The binder, an antibody Fv, covered a patch of strands and adjoining loops where hydrophobic and charged side chains lay side by side. That surface belonged to a clan AA aspartic protease, possibly a single domain of it, from an unclassified deltaproteobacterium. All structures and changes in binding described here were computed, not measured.

Target sequence: MVEMDGYVDRSTLTPFVRLKLISAMDEEIELSAIIDTGYNGEVILSENKIQEMGLEFLGTIDTELADGKIVELDLFRGRIKWFGRIQEVAVGASRSEDTLLGTLLLADCELDINFKDGWAKIEQLVSKT

Starting design: VH: EVKLVESGGGLVQPGGSLRLSCATSGFTSKSYVEAWVRQPPGKALEWLAFILSVGRLTTTDYSASVKGRFTISRDNSQSILYLQMNTLRAEDSATYYCARRDLFGPLLEYWGQGTLVTVSA VL: QVLMTQTPLSLPVSLGDQASISCRSSQSLQNRLGNNMLEWYLQKPGQSPKLLIYKVSNRFSGVPDRFSGSGSGTDFTLKISRVEAEDLGVYYCFQSLHRPYTFGGGTKLEIK

The two are predicted to dock like this:
């Protein structure tokens, strides 16, 4: 699998993809994730969802807000199904109920968003090296 | 092949400075912990400092014994981990090891062979 | 800081004996998920340390099944069911829950 389809909520102009996560109890959970090119990590989940999923705390890391301020971000061990494979990812904790998908997870992908027509597409770029 | 190689140890006077290097060849994960651990001759291992990294997100932490005197850092383009040691004391004399553990995937852990630092007048 | 106390400090054995090494922590090593963040390392003479056991009882890759770990909270044990010559060296417990992380004082496994 080399392609995932998403959508744009045209009322908010917010691009989404359905993200499949796996709890520490091996339960599958599917959430709408905002495709957020301003987040340089992998995934953000709400604190409540992290607690519900029983995710393991990894540590606290510094991140930079758009205005240059440095803030702390608590990181947890998560698992996602990503292009047909289960992989471990770092999950940042947020007080918001929004789920975010960040640029580290997109590093080997091409992202196409059509805000006018309301679609998004993430294509995994397979290395031929 | 993955490999850790420390260098930069030697003899230094009290109050002096030294920078240790750890070449971290062959690692491809962007999510890891790299650490410095020391061992005085005939004594137990002592954890000193680490870098936790997830892509461009990083944090560092230190044991109380070296905080403010030692600085851990990494040159990602050359894949070299550093330990800058300032205001050295006789009790800092030890073999210094670097170690790496990737955060994700199968558990893999690697240690270097160590580099000796001797602080004496 | 969490104090890690190992006993005995020296453990003389004959080859083929069972060996048992104790590690006690000054604080619980159990995290909020119920995992105990306790590891065991072996340092053979002239070598760097090598990971043997993580999260109390999980053997690291390539570690023989004669090594086993047990315990919870503040009390932990490493057992070697039949000591071989390659098992000789200094064993360290290590906690990775409370910063700063700390090693035990070591237990030297040596031939009688």
């Amino acid at each position: 699998m080399v392609e995932m389809d998403g959508y744009v909520d045209r009322s908010t102009l917010t691009p989404f993809v359905r993200l499949k996560l796996i709890s520490a109890m091996d339960e599958e959970i599917e959430l709408s994730a905002i495709i957020d090119t301003g987040y340089n990590g992998e995934v953000i989940l709400s604190e409540n969802k992290i607690q519900e999923m029983g995710l393991e705390f990894l540590g606290t890391i510094d991140t930079e807000l758009a205005d240059g301020k440095i803030v702390e971000l608590d990181l947890f061990r998560g698992r996602i199904k990503w292009f047909g494979r289960i992989q471990e990812v770092a999950v940042g904790a947020s007080r918001s109920e929004d789920t975010l998908l960040g640029t580290l997870l997109l590093a080997d992908c091409e992202l196409d968003i059509n805000f006018k027509d309301g679609w998004a597409k993430i294509e995994q770029l397979v290395s031929k090296t | 092949e993955v490999k850790l190689v420390e260098s930069g140890g030697g003899l230094v006077q009290p109050g002096g400075s030294l920078r240790l290097s750890c070449a971290t060849s062959g690692f491809t994960s962007k999510s890891y912990v790299e650490a410095w651990v020391r061992q005085p001759p005939g004594k137990a291992l002592e954890w000193l400092a680490f870098i936790l990294s997830v892509g461009r997100l990083t944090t560092t932490d230190y044991s109380a014994s070296v905080k403010g005197r030692f600085t851990i850092s990494r040159d990602n383009s050359q894949s070299i981990l550093y330990l800058q040691m300032n205001t050295l004391r006789a009790e800092d004399s030890a073999t210094y090891y670097c170690a790496r553990r990737d955060l994700f995937g199968p558990l893999l852990e690697y240690w270097g062979q160590g580099t000796l630092v001797t602080v004496s007048a | 800081q969490v104090l890690m106390t190992q006993t005995p400090l020296s453990l003389p054995v004959s080859l083929g004996d069972q060996a048992s090494i104790s590690c006690r922590s000054s604080q619980s090593l159990q995290n909020r998920l119920g995992n105990n963040m306790l590891e065991w390392y072996l340092q053979k003479p002239g070598q760097s340390p090598k990971l043997l056991i993580y999260k109390v009882s999980n053997r690291f890759s390539g570690v023989p099944d004669r090594f086993s770990g047990s315990g919870s909270g503040t009390d932990f044990t490493l057992k070697i069911s039949r000591v071989e010559a390659e098992d000789l060296g200094v064993y360290y417990c290590f906690q990775s829950l409370h910063r700063p992380y700390t090693f035990g004082g070591g237990t030297k496994l040596e031939i009688k």

HC and LC mark the binder's heavy and light chains, each numbered sequentially and not by an antibody convention; residues without either label belong to the target. Each candidate was built on, and compared with, the reference, meaning the best design up to that point.

The first candidate combined HC G55P and HC L57H in CDR-H2. The glycine had only grazed target L104, while the leucine lay against I61 and T63. The pair was predicted to leave affinity about unchanged. In a shifted pose, the proline rested on L104 and the histidine added N40 to the leucine's partners. HC R56 traded its hydrogen bond to N40 for one to T103, and HC V54 left A90, so gains and losses may have cancelled. The starting design remained the reference.

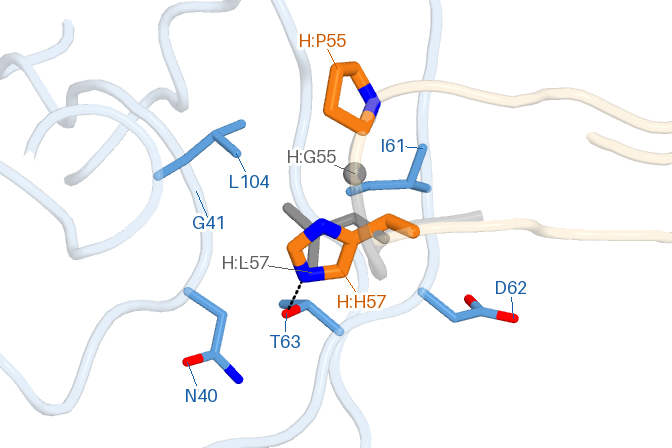
HC L57H and HC G55P near target N40, I61, T63 and L104, with old side chains in gray, new ones in orange and target residues in blue. Each close-up shows one of several predicted models, with close polar atoms joined by dashes; the text follows the consensus of the predictions, so the two can differ.

HC G55A came next, together with HC T59L, which replaced a threonine resting on target I61. With both, the modelled complex seemed far more loosely bound. No reliable pose emerged, so contacts could not explain the drop. Position 55 had accepted proline, which casts some suspicion on the leucine, but neither substitution was tested alone.

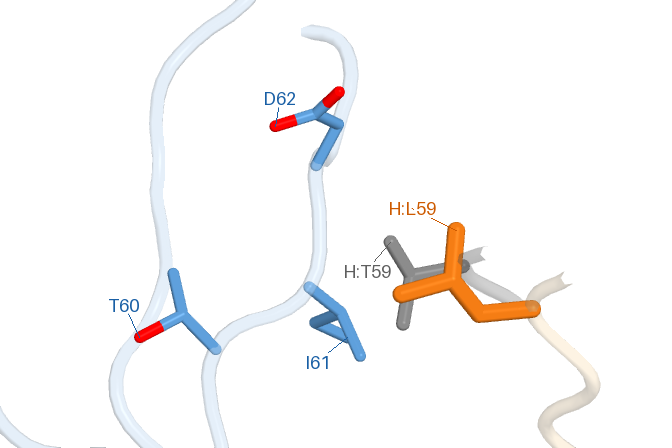
HC T59L beside target T60, I61 and D62.

HC F104M altered a CDR-H3 phenylalanine that lay among target L58, R77, E88, V89 and A90. This candidate was predicted to be on par with the reference. Methionine kept all those partners except R77, and as the pose shifted, HC T59 gained a hydrogen bond to D62. A flexible hydrophobic chain could apparently do much of the ring's work.

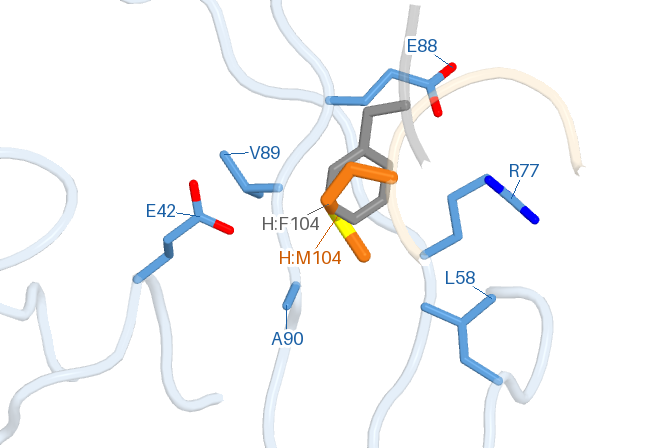
HC F104M among target L58, R77, E88, V89 and A90.

HC F104I was paired with HC R56T, which removed an arginine hydrogen-bonded to target N40. Together they yielded a predicted binder equivalent to the reference. The threonine scarcely reached N40, and the isoleucine held E88, V89 and A90 but not L58 or R77. New contacts elsewhere, including a backbone hydrogen bond from HC G105 to R77, may have compensated. Neither the arginine nor the ring seemed indispensable.

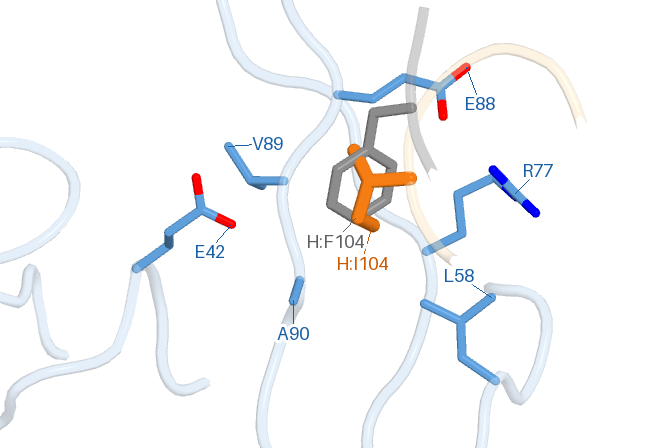
HC F104I with target L58, R77, E88, V89 and A90.

HC L57W put tryptophan in place of the leucine on target I61 and T63. The substitution severely compromised predicted affinity, and the candidate had no dependable pose. Since histidine had been tolerated here, the likely problem was the size of the fused rings in a limited space.

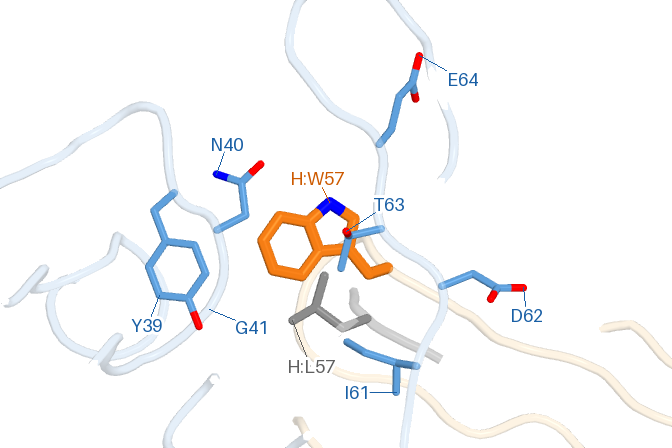
HC L57W near target N40, G41, I61 and T63.

HC G105I added a branched side chain to a CDR-H3 glycine whose backbone hydrogen-bonded to target E88. With it, the complex was modelled as more loosely bound, and its placement was uncertain. Glycine allows close approach and backbone angles that other residues resist, and either property could have mattered.

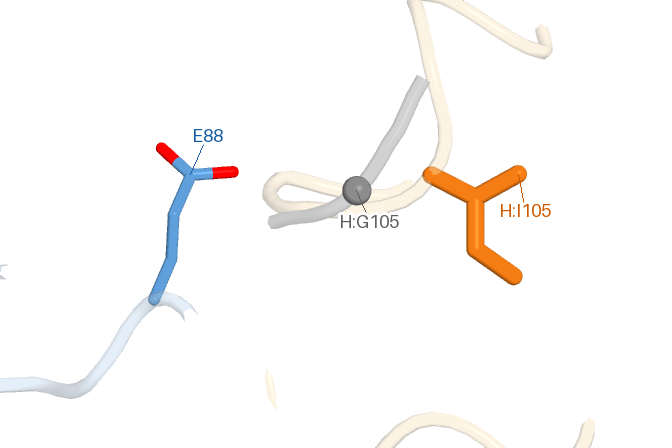
HC G105I, laid onto the earlier design's pose, beside target E88.

The next candidate joined HC T59I, at the threonine on target I61, with HC F104W, at the phenylalanine spanning L58, R77 and E88 to A90. It was likely on par with the reference in predicted binding, but adopted a different pose. The isoleucine still met I61, whereas the tryptophan touched only R77 and E88. The larger ring may not have fitted the original site, and the even outcome did not show that the two rings were interchangeable.

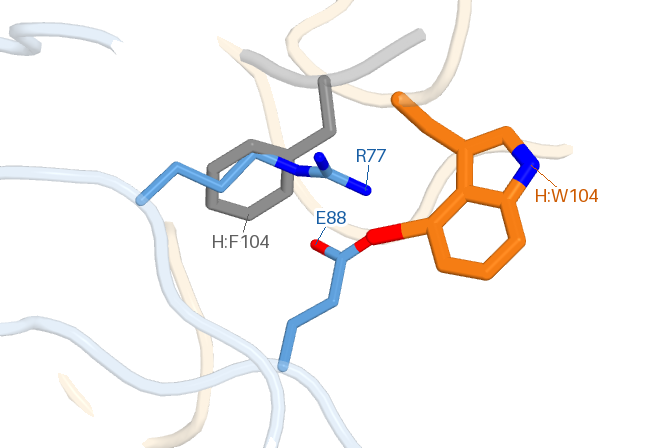
HC F104W with target R77 and E88, the old binder laid onto the new pose.

HC G105K returned to the glycine bonded through its backbone to target E88. It yielded a looser binder in the prediction, with no trustworthy pose. Lysine might have paired with the glutamate, yet it fared like isoleucine. Poor results from such different side chains suggested that the position needed glycine's smallness or flexibility.

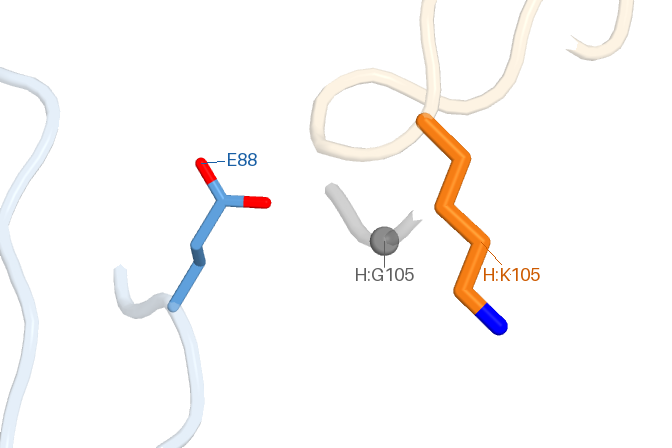
HC G105K, laid onto the earlier design's pose, next to target E88.

HC L57G removed the side chain lying on target I61 and T63, while LC M37N changed a CDR-L1 methionine that just brushed E56. The pair lowered predicted affinity and left the pose unresolved. Lost packing or a floppier CDR-H2 was plausible, but the LC substitution could equally have contributed.

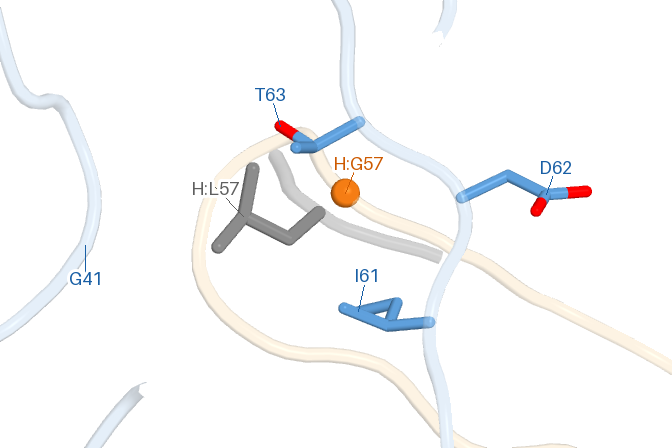
HC L57G near target G41, I61, D62 and T63.

HC L103Y changed a CDR-H3 leucine whose backbone hydrogen-bonded to target R77. With tyrosine, the computed complex seemed much more loosely bound, and no convincing pose was found. A backbone bond does not require a particular side chain, so the ring may instead have crowded the interface or reshaped the loop.

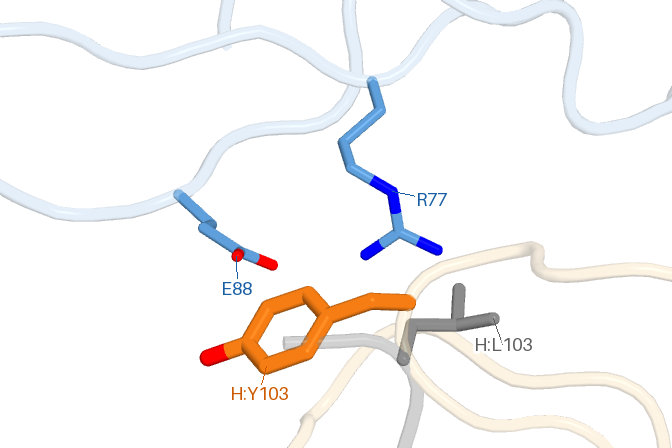
HC L103Y beside target R77 and E88.

HC T58N and LC L33R were tried together. The threonine had been at the fringe of target I61 and D62, and the leucine had rested on G54 and E56. This was predicted to be a poorer binder than the reference. Arginine near E56 offered a possible salt bridge, but without a firm pose there was no evidence for one, nor any way to divide the blame.

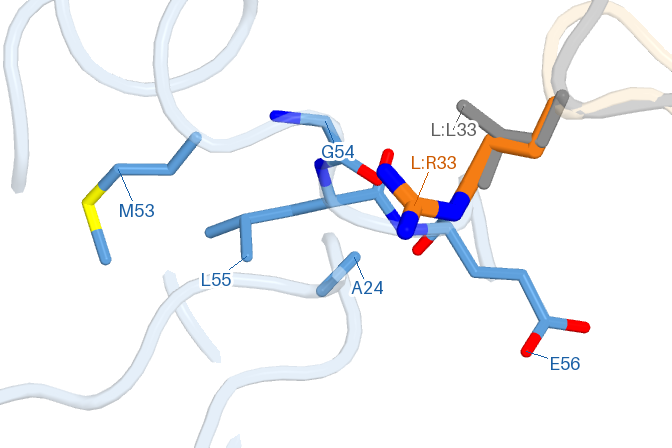
LC L33R, laid onto the earlier design's pose, near target G54, L55 and E56.

HC L52W enlarged a CDR-H2 leucine that only skimmed target L58, G59 and I61. It yielded a tighter predicted binder and became the reference. The tryptophan lay along the strand from L58 to I61 and reached L75, probably filling space left open above G59, which has no side chain. The pose shifted too. LC L33 moved from E56 to F76, LC K55 hydrogen-bonded to the F57 backbone, and LC R99 formed a salt bridge with D62, while HC R56 lost its bond to N40.

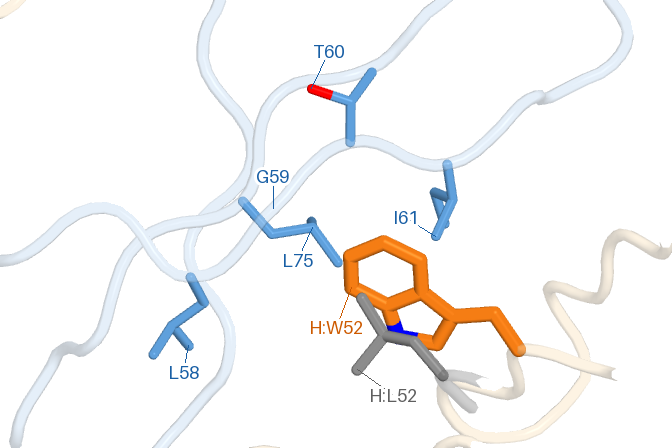
HC L52W along target L58, G59, T60, I61 and L75.

HC L57Y was made on this new reference, in which the leucine lay against target Y39, N40 and G41. It sharply reduced predicted affinity and gave no credible pose. As with tryptophan at this position, a large rigid ring probably had too little room, even after the binder had moved.

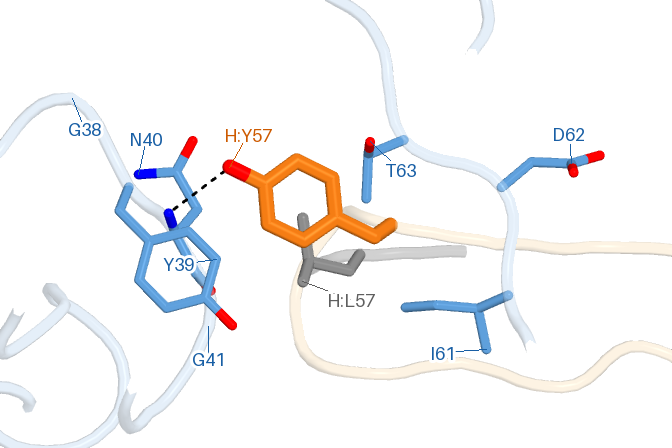
HC L57Y near target Y39, N40, G41 and I61.

HC F104Y added a hydroxyl to the ring among target L58, R77, E88, V89 and A90, and LC M37L replaced a methionine now resting on F57. With both, the modelled complex seemed more loosely bound. The leucine kept F57. The tyrosine retained E88 and the backbone bond to R77 but lost L58, V89 and A90, and LC K55 lost its bond to F57. A polar tip may have suited that hydrophobic spot poorly, although the two substitutions were not separated.

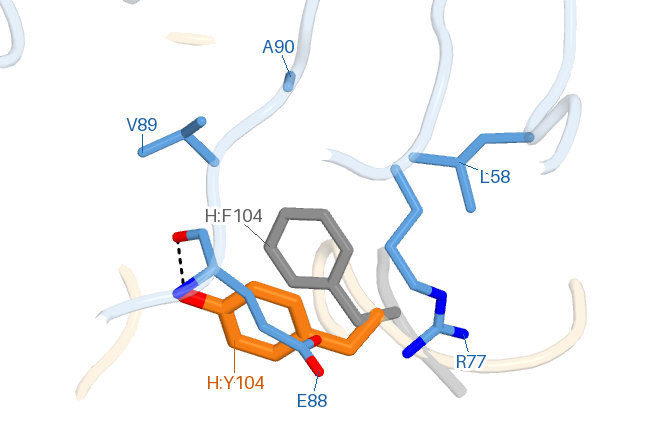
HC F104Y with target L58, R77, E88, V89 and A90.

LC N31H changed a CDR-L1 asparagine that lay against target F57. It was predicted to be a better binder than the reference and was carried forward. Histidine kept the F57 contact and added a hydrogen bond to D74, plausibly because its ring can both pack against an aromatic and donate to a carboxylate. Nearby, LC N35 gained a hydrogen bond to the F57 backbone, and LC L97 also came to rest on F57.

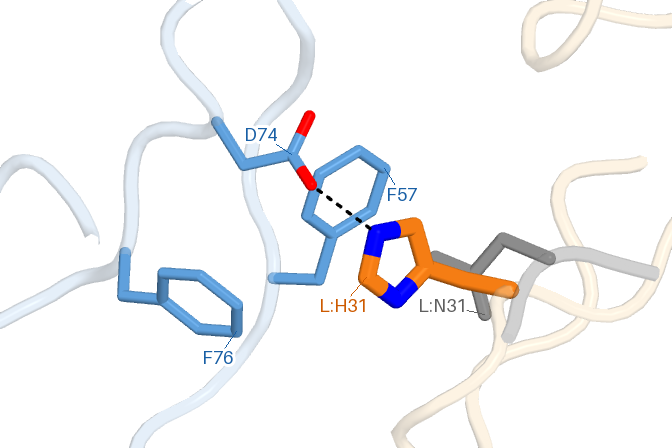
LC N31H with target F57, D74 and F76.

HC L57Q and LC N35Q followed. The leucine had been touching target Y39 and G41, and the asparagine had both packed against F57 and bonded to its backbone. The pair yielded a tighter binder in the prediction and became the reference. HC Q57 only brushed N40 and T63. LC Q35, longer by a methylene, hydrogen-bonded to the backbones of both L55 and F57 and lay against E56, while LC R32 reached E47. The contacts pointed to the LC glutamine's extra reach, but its contribution was not isolated.

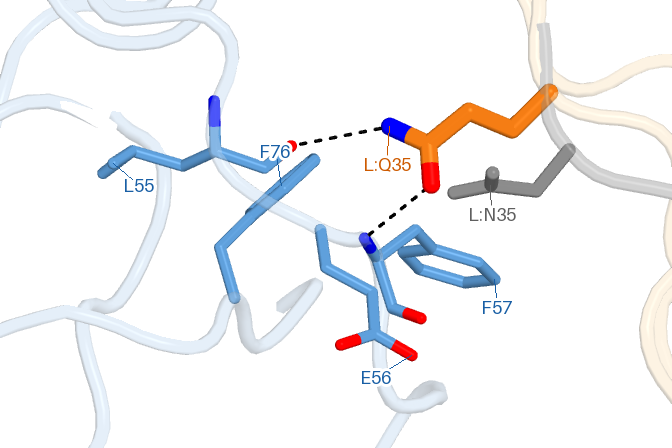
LC N35Q beside target L55, E56, F57 and F76.

HC W52M replaced the tryptophan on target L58, G59 and I61, and HC L107G removed a CDR-H3 side chain with no steady target contact. The pair boosted predicted affinity and was kept. Methionine touched just G59 and I61, and the glycine still made no lasting contact, so the contacts did not explain the gain. An easier fit at HC 52 or a more adaptable CDR-H3 was possible.

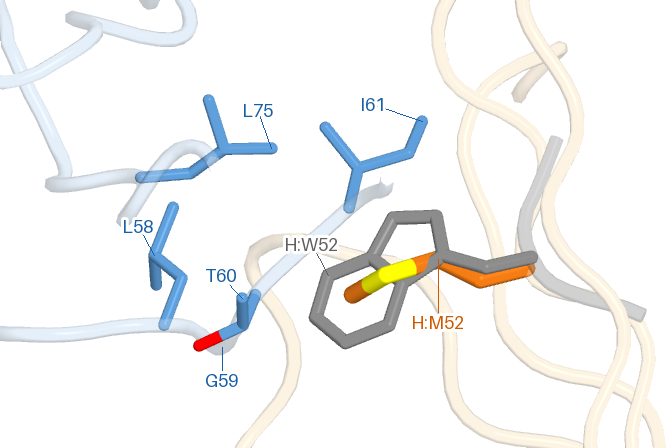
HC W52M along target L58, G59, T60, I61 and L75.

That candidate was the best overall, with a confidently modelled interface and predicted binding far better than at the start. Relative to the starting design, it carried HC L52M, L57Q and L107G, and LC N31H and N35Q.

Final design: VH: EVKLVESGGGLVQPGGSLRLSCATSGFTSKSYVEAWVRQPPGKALEWLAFIMSVGRQTTTDYSASVKGRFTISRDNSQSILYLQMNTLRAEDSATYYCARRDLFGPGLEYWGQGTLVTVSA VL: QVLMTQTPLSLPVSLGDQASISCRSSQSLQHRLGQNMLEWYLQKPGQSPKLLIYKVSNRFSGVPDRFSGSGSGTDFTLKISRVEAEDLGVYYCFQSLHRPYTFGGGTKLEIK

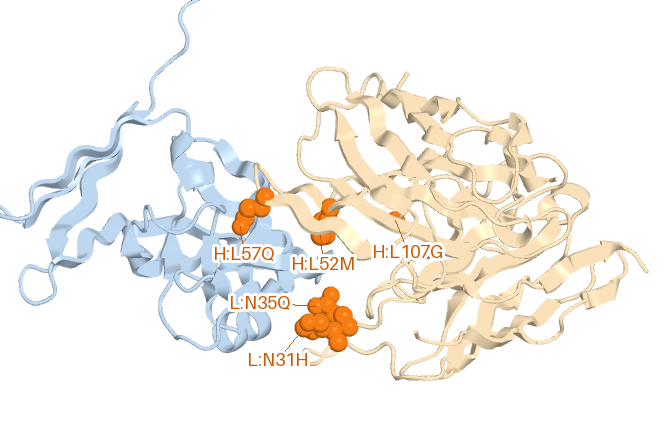
The final complex, with the target in pale blue, the binder in pale orange and side chains that differ from the start as orange spheres.

For this target, the predictions favored hydrophobic cover of the strand from L58 to I61, with methionine or tryptophan at HC 52, supported in the final model by HC V54 and L103. HC 104 suited a nonpolar side chain against V89 and A90: phenylalanine was retained, and methionine and isoleucine were tolerated early on. Around target F57, they favored side chains that both packed and donated hydrogen bonds, namely histidine at LC 31 toward D74 and glutamine at LC 35 toward the exposed backbone. Basic residues complemented the acidic rim, with LC R32 on E47 and D74, LC K55 on E56, and LC R99 on D62 and E72, though none of these was varied. The predictions argued against tryptophan or tyrosine at HC 57, tyrosine at HC 103 and large side chains in place of HC G105, and less certainly against tyrosine at HC 104.